The starting design is a nanobody (VHH) directed at a bacterial DUF2383 domain-containing protein.

Target sequence: MFRKLLSILRADIGKDGPVNAKNPLEIVKASYRDLCRLAEQIEDHAQKAPYPHVAQRLKLIAAEKRSIAGLLKDKMLSLGAHPEESKFDIKGGKNHWERIAKDIDDQRALENQFQEYAVLLAEQAPEISDLLERIVADQAHHRESLLDLLARADPQANLS

Starting design: QVQLAESGGGLVQAGGSLRLSCAASGRTLSNGGGGWFRQAPGKERDFVAGIVFSLGRTYYADSVKGRFTITRDNYKNTLYLQMDSLKPEDTAVYYCKGFAYDDSRGAWIAVWGQGTLVTVSS

The two are predicted to dock like this:
Amino acid sequence: MFRKLLSILRADIGKDGPVNAKNPLEIVKASYRDLCRLAEQIEDHAQKAPYPHVAQRLKLIAAEKRSIAGLLKDKMLSLGAHPEESKFDIKGGKNHWERIAKDIDDQRALENQFQEYAVLLAEQAPEISDLLERIVADQAHHRESLLDLLARADPQANLS
Amino acid sequence: QVQLAESGGGLVQAGGSLRLSCAASGRTLSNGGGGWFRQAPGKERDFVAGIVFSLGRTYYADSVKGRFTITRDNYKNTLYLQMDSLKPEDTAVYYCKGFAYDDSRGAWIAVWGQGTLVTVSS
Repeated sequence: MFRKLLSILRADIGKDGPVNAKNPLEIVKASYRDLCRLAEQIEDHAQKAPYPHVAQRLKLIAAEKRSIAGLLKDKMLSLGAHPEESKFDIKGGKNHWERIAKDIDDQRALENQFQEYAVLLAEQAPEISDLLERIVADQAHHRESLLDLLARADPQANLS
Repeated sequence: QVQLAESGGGLVQAGGSLRLSCAASGRTLSNGGGGWFRQAPGKERDFVAGIVFSLGRTYYADSVKGRFTITRDNYKNTLYLQMDSLKPEDTAVYYCKGFAYDDSRGAWIAVWGQGTLVTVSS
């Protein structure tokens, strides 16, 4: 168990090298991009959803994520930086079930990464650490909504 | 590997009750959930009720809310659907679904049971 977890963490950190532990601005920038990427992905999946009410639920999640990302944008601005425009590589799926499943996976990964950043910054940048913890808490209901949608989805349905 | 077996279907008069069971064998689905779907003749398979185990939350289709209750017995690794105030339009084959995150595949998986017939007569 511990060895597998440690190897996963080292793989995530070791590929490009970690964000510098004393570079809080780069962590805020990365966190902003990650939230925006997932919001764009969920918006794309909303456009492909099988029913209007499902599309509306997914659009709400995407909009709330963009609003939450605004907290990180405001922090960048207060530090004298600006968000960079990015093209995102978003994940798809062959059907609604698969797309929601990938959204759940990405939501979990984002929560874990933000928690790791919050721990990393707890002493050197406590206000950014606190912001990241708040953002994780604000997003908890997104994972719950996506799990509700997964529970309702038929993994064998062929809806385009 | 998990296998699901439904039981408890049958013939019942309108207004009556039935309890369906879905026994899981093999690995646990503790990081996932389960649910019930139904398929009436000539119709697509529709969601009925679901439970997400990690959240302890249940979900229902509007057409069954207030009449059906999904529960789990962790000891028996069994999912139940209590169906009360049954109507003829509840007549269908009821399927159990299990879903979980499979660490070895890095993906969510889902499995279905073979179904149990519920017939509600007027």

Numbering runs sequentially along each chain, not by an antibody scheme. Every structure and binding outcome here is a computed prediction, not a measurement.

The binder sits against a helical surface of the target and the loop that follows it. Its CDR2 residues V52, L55, R57 and Y59 cover the target's E144, L147 and D148. In CDR3, K97 hydrogen-bonds to the target backbone at L150, A151 and A153, F99 rests on L150 and A151, and Y101, W108 and A110 extend the interface to the helix carrying W97 and D105. Framework residues F37, R45, F47 and W112 meet the target from A151 to Q156. Each mutant is built on, and compared with, the baseline, meaning the best design so far.

## Mutant 1: positions 52 and 101

Due to V to L at position 52 and Y to L at position 101, the predicted interaction is severely undermined. The binder's V52 packs against the target's L147 and its Y101 against D105, whereas the new leucines only graze those residues. In the framework, F37 loses the target's D154 and R45 its hydrogen bond to Q156. Leucine may fit poorly at either site, but the two effects cannot be separated. The starting design remains the baseline.

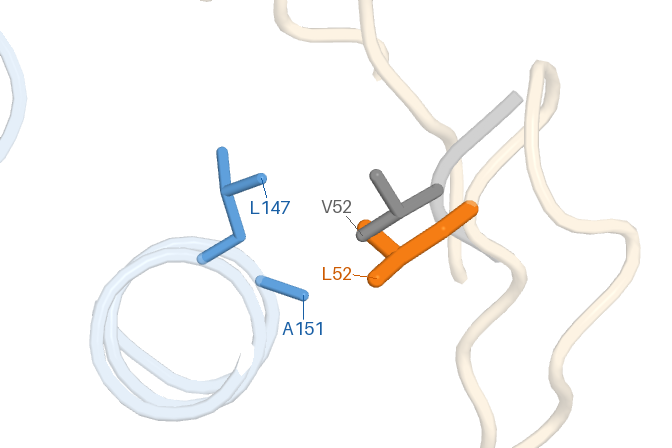
V to L at position 52 near the target's L147 and A151, with the old side chain in gray, the new one in orange and target residues in blue. Each close-up shows one of several predicted models, with close polar atoms joined by dashes; the text goes by what most predictions agree on, which may be fewer bonds.

## Mutant 2: positions 55 and 109

After L to A at position 55 and I to V at position 109, the binder is expected to lose affinity relative to the baseline. L55 lies against the target's E144 and L147, and alanine keeps no steady contact. Position 109 just brushes the target's W97 either way. Lost packing at 55 is the likelier cause, though this pair alone cannot establish that. Neither replacement is kept.

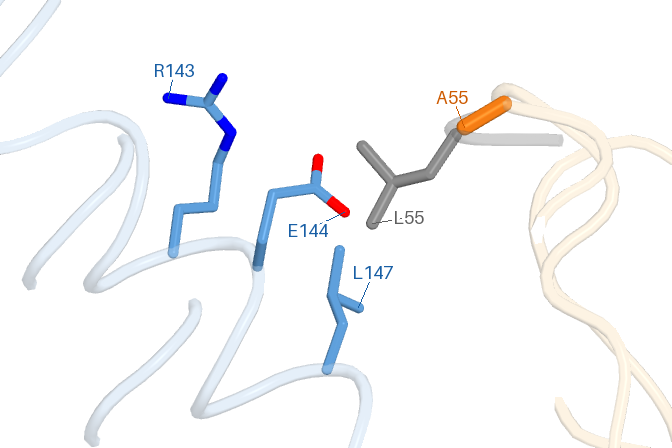
L to A at position 55, with the target's R143, E144 and L147.

## Mutant 3: position 99

In this binder, F to Y at position 99 reduces predicted binding. Both rings of this CDR3 residue pack against the target's L150 and A151, so the contacts do not explain the loss. The added hydroxyl may be awkward to accommodate in this design. F99 stays.

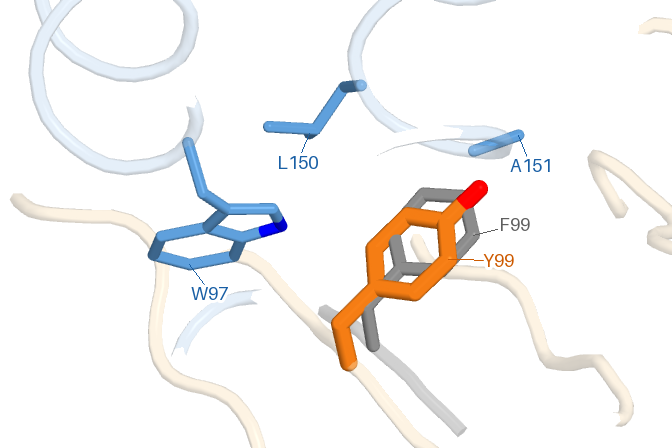
F to Y at position 99, with the target's W97, L150 and A151.

## Mutant 4: position 59

Adding Y to L at position 59 should make binding tighter, by prediction. Tyrosine packs against the target's D148, and leucine reaches R152 as well. The binder's R57 also gains packing and a salt bridge with D148. Perhaps the smaller side chain fits better between D148 and R152 and leaves the arginine room to approach. L59 joins the baseline.

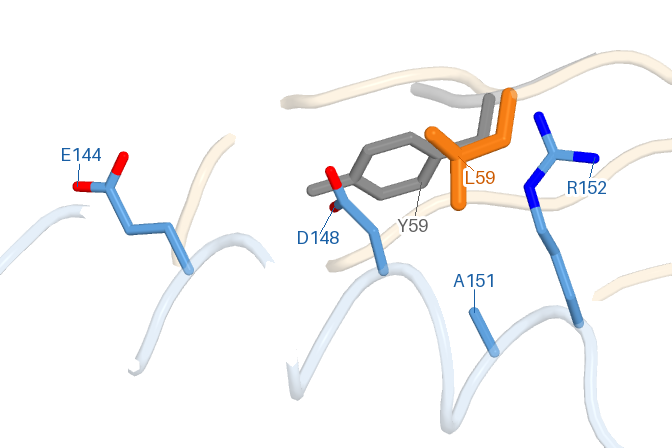
Y to L at position 59, with the target's E144, D148, A151 and R152.

## Mutant 5: position 103

D to E at position 103 leaves predicted binding level with the baseline. Neither side chain at this CDR3 position has a lasting contact with the target, so lengthening it while keeping the charge probably changes little at the interface. D103 stays.

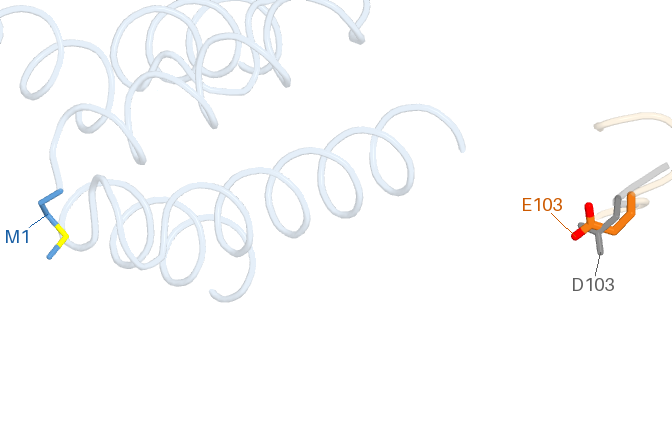
D to E at position 103, with the target's M1.

## Mutant 6: positions 59 and 109

Due to L to Y at position 59 and I to E at position 109, the modelled interaction is undermined. The restored tyrosine gives up the target's R152, and the binder's R57 loses its packing and salt bridge with D148. E109, like isoleucine, only skims the target's W97. A new hydrogen bond from the binder's W112 to Q156 does not rescue the mutant. This mirrors mutant 4 and points to position 59, although the glutamate may contribute. The baseline is unchanged.

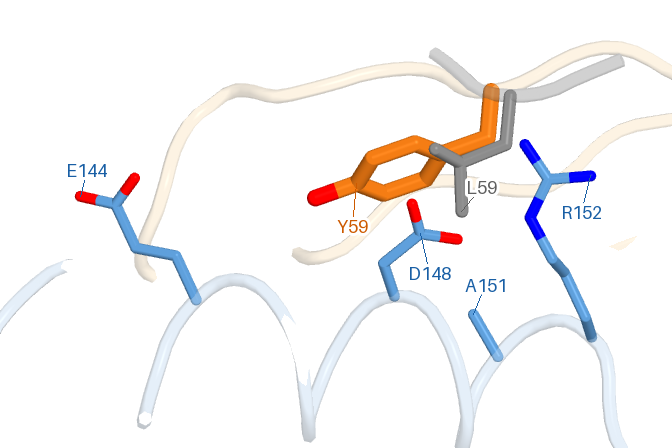
L to Y at position 59, with the target's E144, D148, A151 and R152.

## Mutant 7: position 109

After I to R at position 109, the binder is predicted to match the baseline in affinity. Both side chains make only glancing contact with the target's W97. Tolerance of a long, charged residue suggests that this position faces mostly solvent. I109 stays.

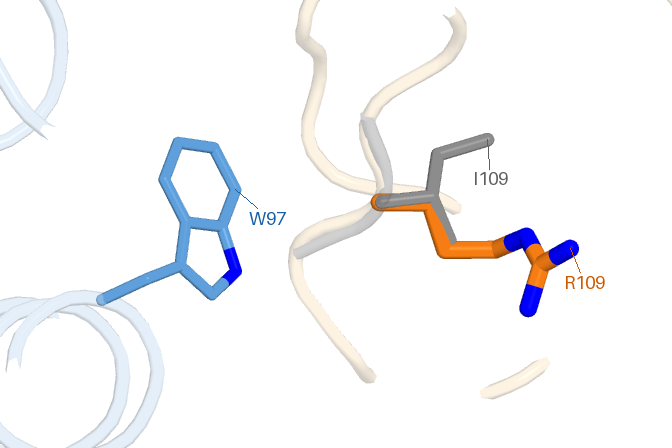
I to R at position 109, with the target's W97.

## Mutant 8: position 110

In this binder, A to F at position 110 boosts predicted binding. Alanine already contacts the target's W97 and P155. Phenylalanine keeps both and extends to Q156, to which the binder's W112 now hydrogen-bonds. Aromatic rings pack well against tryptophan and proline, and this one plausibly fills space that a methyl group leaves open. The baseline now carries L59 and F110.

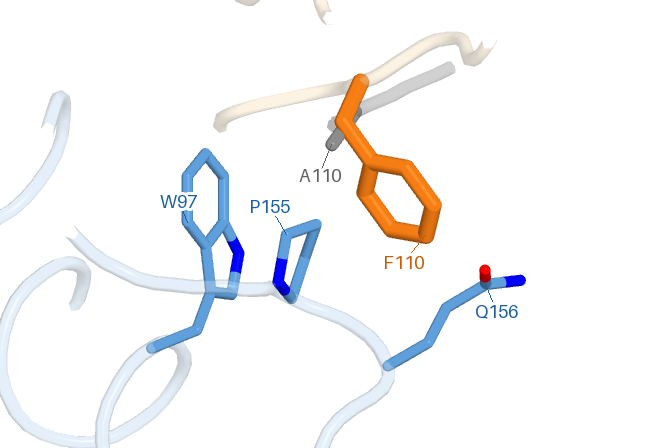
A to F at position 110, with the target's W97, P155 and Q156.

## Mutant 9: positions 54 and 99

Adding S to L at position 54 and F to L at position 99 is expected to make binding much weaker. In the baseline, S54 grazes the target's L147, while F99 now packs against W97 as well as L150 and A151. The mutant cannot be placed reliably on the target, so it has no contacts to interpret. Crowding at 54, loss of the ring at 99, or both could be responsible. Neither replacement is kept.

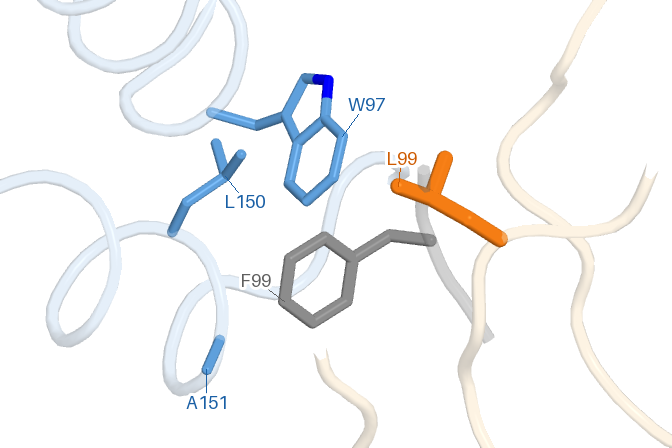
F to L at position 99, with the mutant laid onto the baseline's pose beside the target's W97, L150 and A151.

## Mutant 10: position 52

V to I at position 52 leaves computed binding about level with the baseline. Isoleucine keeps valine's contact with the target's L147 and adds D148. However, the binder's R57 loses its packing and salt bridge with D148, and the backbone of its Y60 loses a hydrogen bond to R152. Gains and losses may cancel. V52 stays.

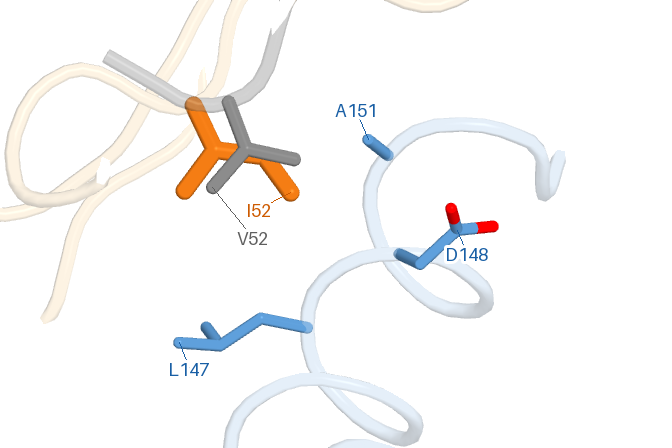
V to I at position 52, with the target's L147, D148 and A151.

## Mutant 11: position 52

Due to V to A at position 52, the predicted interaction is badly undermined. Valine packs against the target's L147, but with alanine no dependable binding pose emerges. Since isoleucine is tolerated, the position probably needs branched hydrophobic bulk, whether to cover L147 or to support CDR2. The baseline keeps V52.

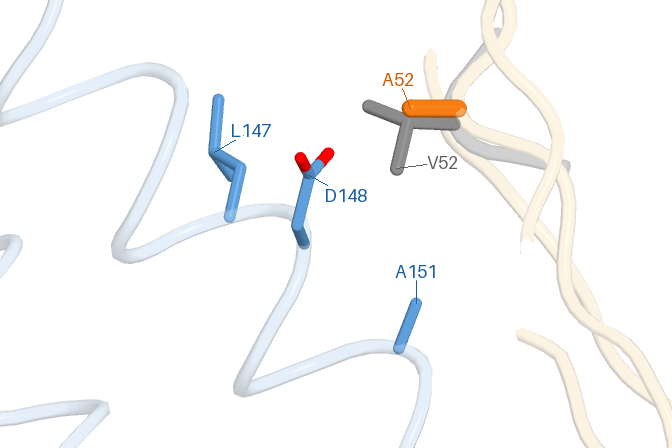
V to A at position 52, with the mutant laid onto the baseline's pose beside the target's L147, D148 and A151.

## Mutant 12: position 55

After L to I at position 55, the binder should show roughly the baseline's predicted affinity. Both residues pack against the target's E144, presumably along the nonpolar part of its side chain. Set beside mutant 2, this suggests that size matters more here than branching. L55 stays.

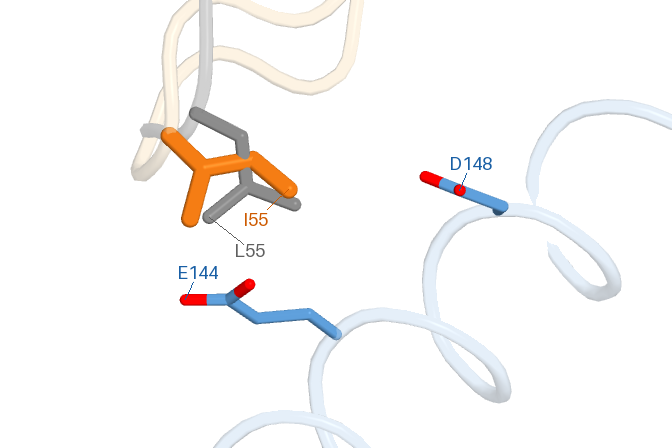
L to I at position 55, with the target's E144 and D148.

## Mutant 13: position 99

In this binder, F to Q at position 99 sharply reduces predicted binding. Phenylalanine sits against the target's W97, L150 and A151. With glutamine the binder shifts to a different pose, where position 99 meets the target's Q115 instead. A flexible, polar amide seems unable to anchor the binder on that nonpolar patch. F99 stays.

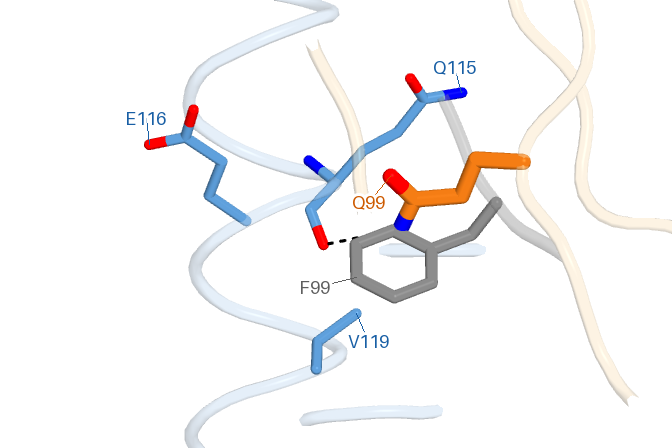
F to Q at position 99, with the baseline binder laid onto the mutant's pose beside the target's Q115, E116 and V119.

## Mutant 14: position 109

Adding I to V at position 109 should make no difference to predicted binding. Either residue only brushes the target's W97. This strengthens the inference that alanine at 55 causes the loss in mutant 2, although the baseline has changed since then. I109 stays.

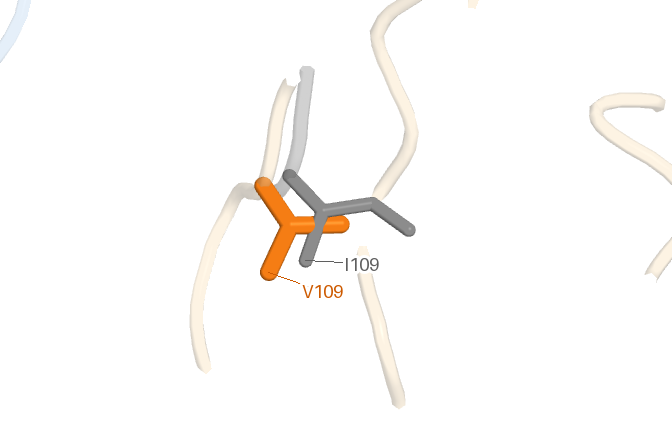
I to V at position 109, with no target residue close enough to be drawn.

## Mutant 15: positions 52 and 99

V to I at position 52 together with F to Y at position 99 raises predicted binding above the baseline. I52 packs against the target's A151 as well as L147, and Y99 keeps phenylalanine's contacts with W97, L150 and A151. The binder's R57 lets go of D148, and its L59 of R152, so the contacts do not readily explain the gain.

Alone, I52 is neutral on this baseline and Y99 is unfavorable in the starting design. Both now touch A151 and may fit better together, or L59 and F110 may have changed the tyrosine's surroundings. Both replacements join the baseline.

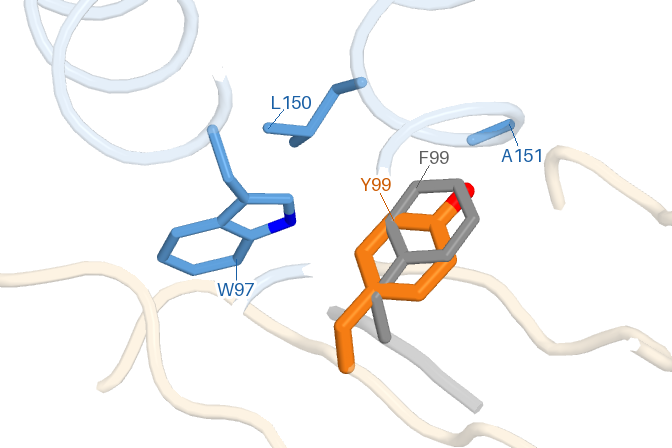
F to Y at position 99, with the target's W97, L150 and A151.

## Mutant 16: position 110

With F to Y at position 110, the modelled interaction is undisturbed. Both rings pack against the target's W97, P155 and Q156, suggesting that the ring does the work and the hydroxyl adds little. F110 stays.

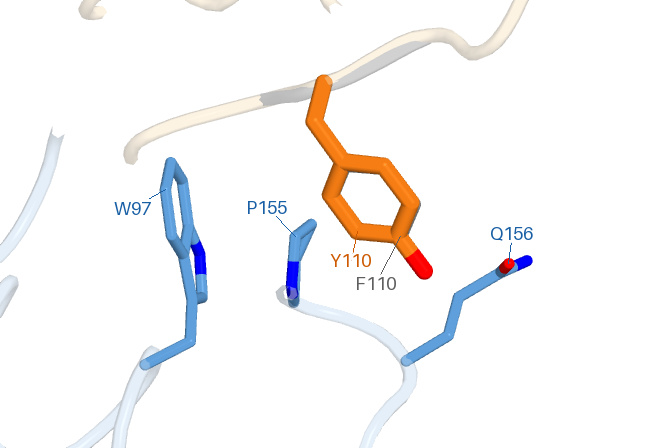
F to Y at position 110, with the target's W97, P155 and Q156.

## The resulting design

The best design is mutant 15, which differs from the start at I52, L59, Y99 and F110. It is predicted to bind far better than the starting design, and its interface is modelled with confidence.

Final design: QVQLAESGGGLVQAGGSLRLSCAASGRTLSNGGGGWFRQAPGKERDFVAGIIFSLGRTLYADSVKGRFTITRDNYKNTLYLQMDSLKPEDTAVYYCKGYAYDDSRGAWIFVWGQGTLVTVSS

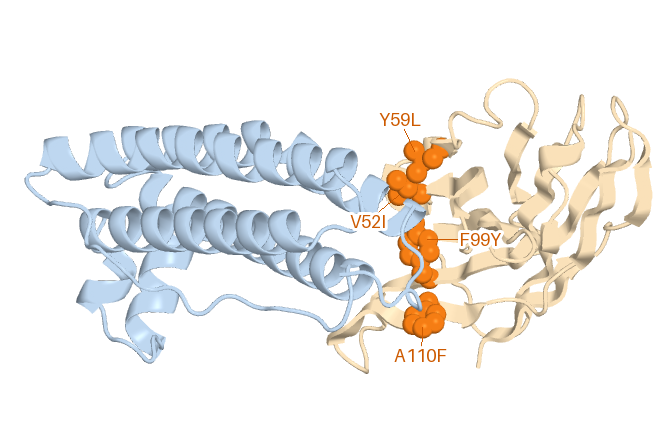
The whole final complex, with the target in pale blue, the binder in pale orange and the side chains that differ from the start as orange spheres.

## What this target wants

The predictions favor hydrophobic cover over the target's W97, L147, L150, A151 and P155. Binder position 99 does best with an aromatic ring, and the choice of F or Y depends on the rest of the design. Position 110 favors F or Y over alanine, and position 52 suits the beta-branched V or I. In the final design, I52 and Y99 are best carried as a pair. Position 55 accepts L or I, and position 59 favors leucine over tyrosine.

Around these, the final model retains the backbone hydrogen bonds made by the binder's K97, the packing of W108 and its hydrogen bond to the target's D105, and salt bridges from R57 to the target's E144 and from R45 to its D154. Framework residues F37, F47 and W112 cover the target from A151 to Q156. None of these binder residues is varied, so their individual worth is untested.

The predictions argue against alanine at 52, glutamine at 99 and probably alanine at 55. Leucine at 52, 54, 99 or 101 is suspect, though each appears only in a double mutant. Positions 103 and 109 offer no predicted gain from the replacements tried.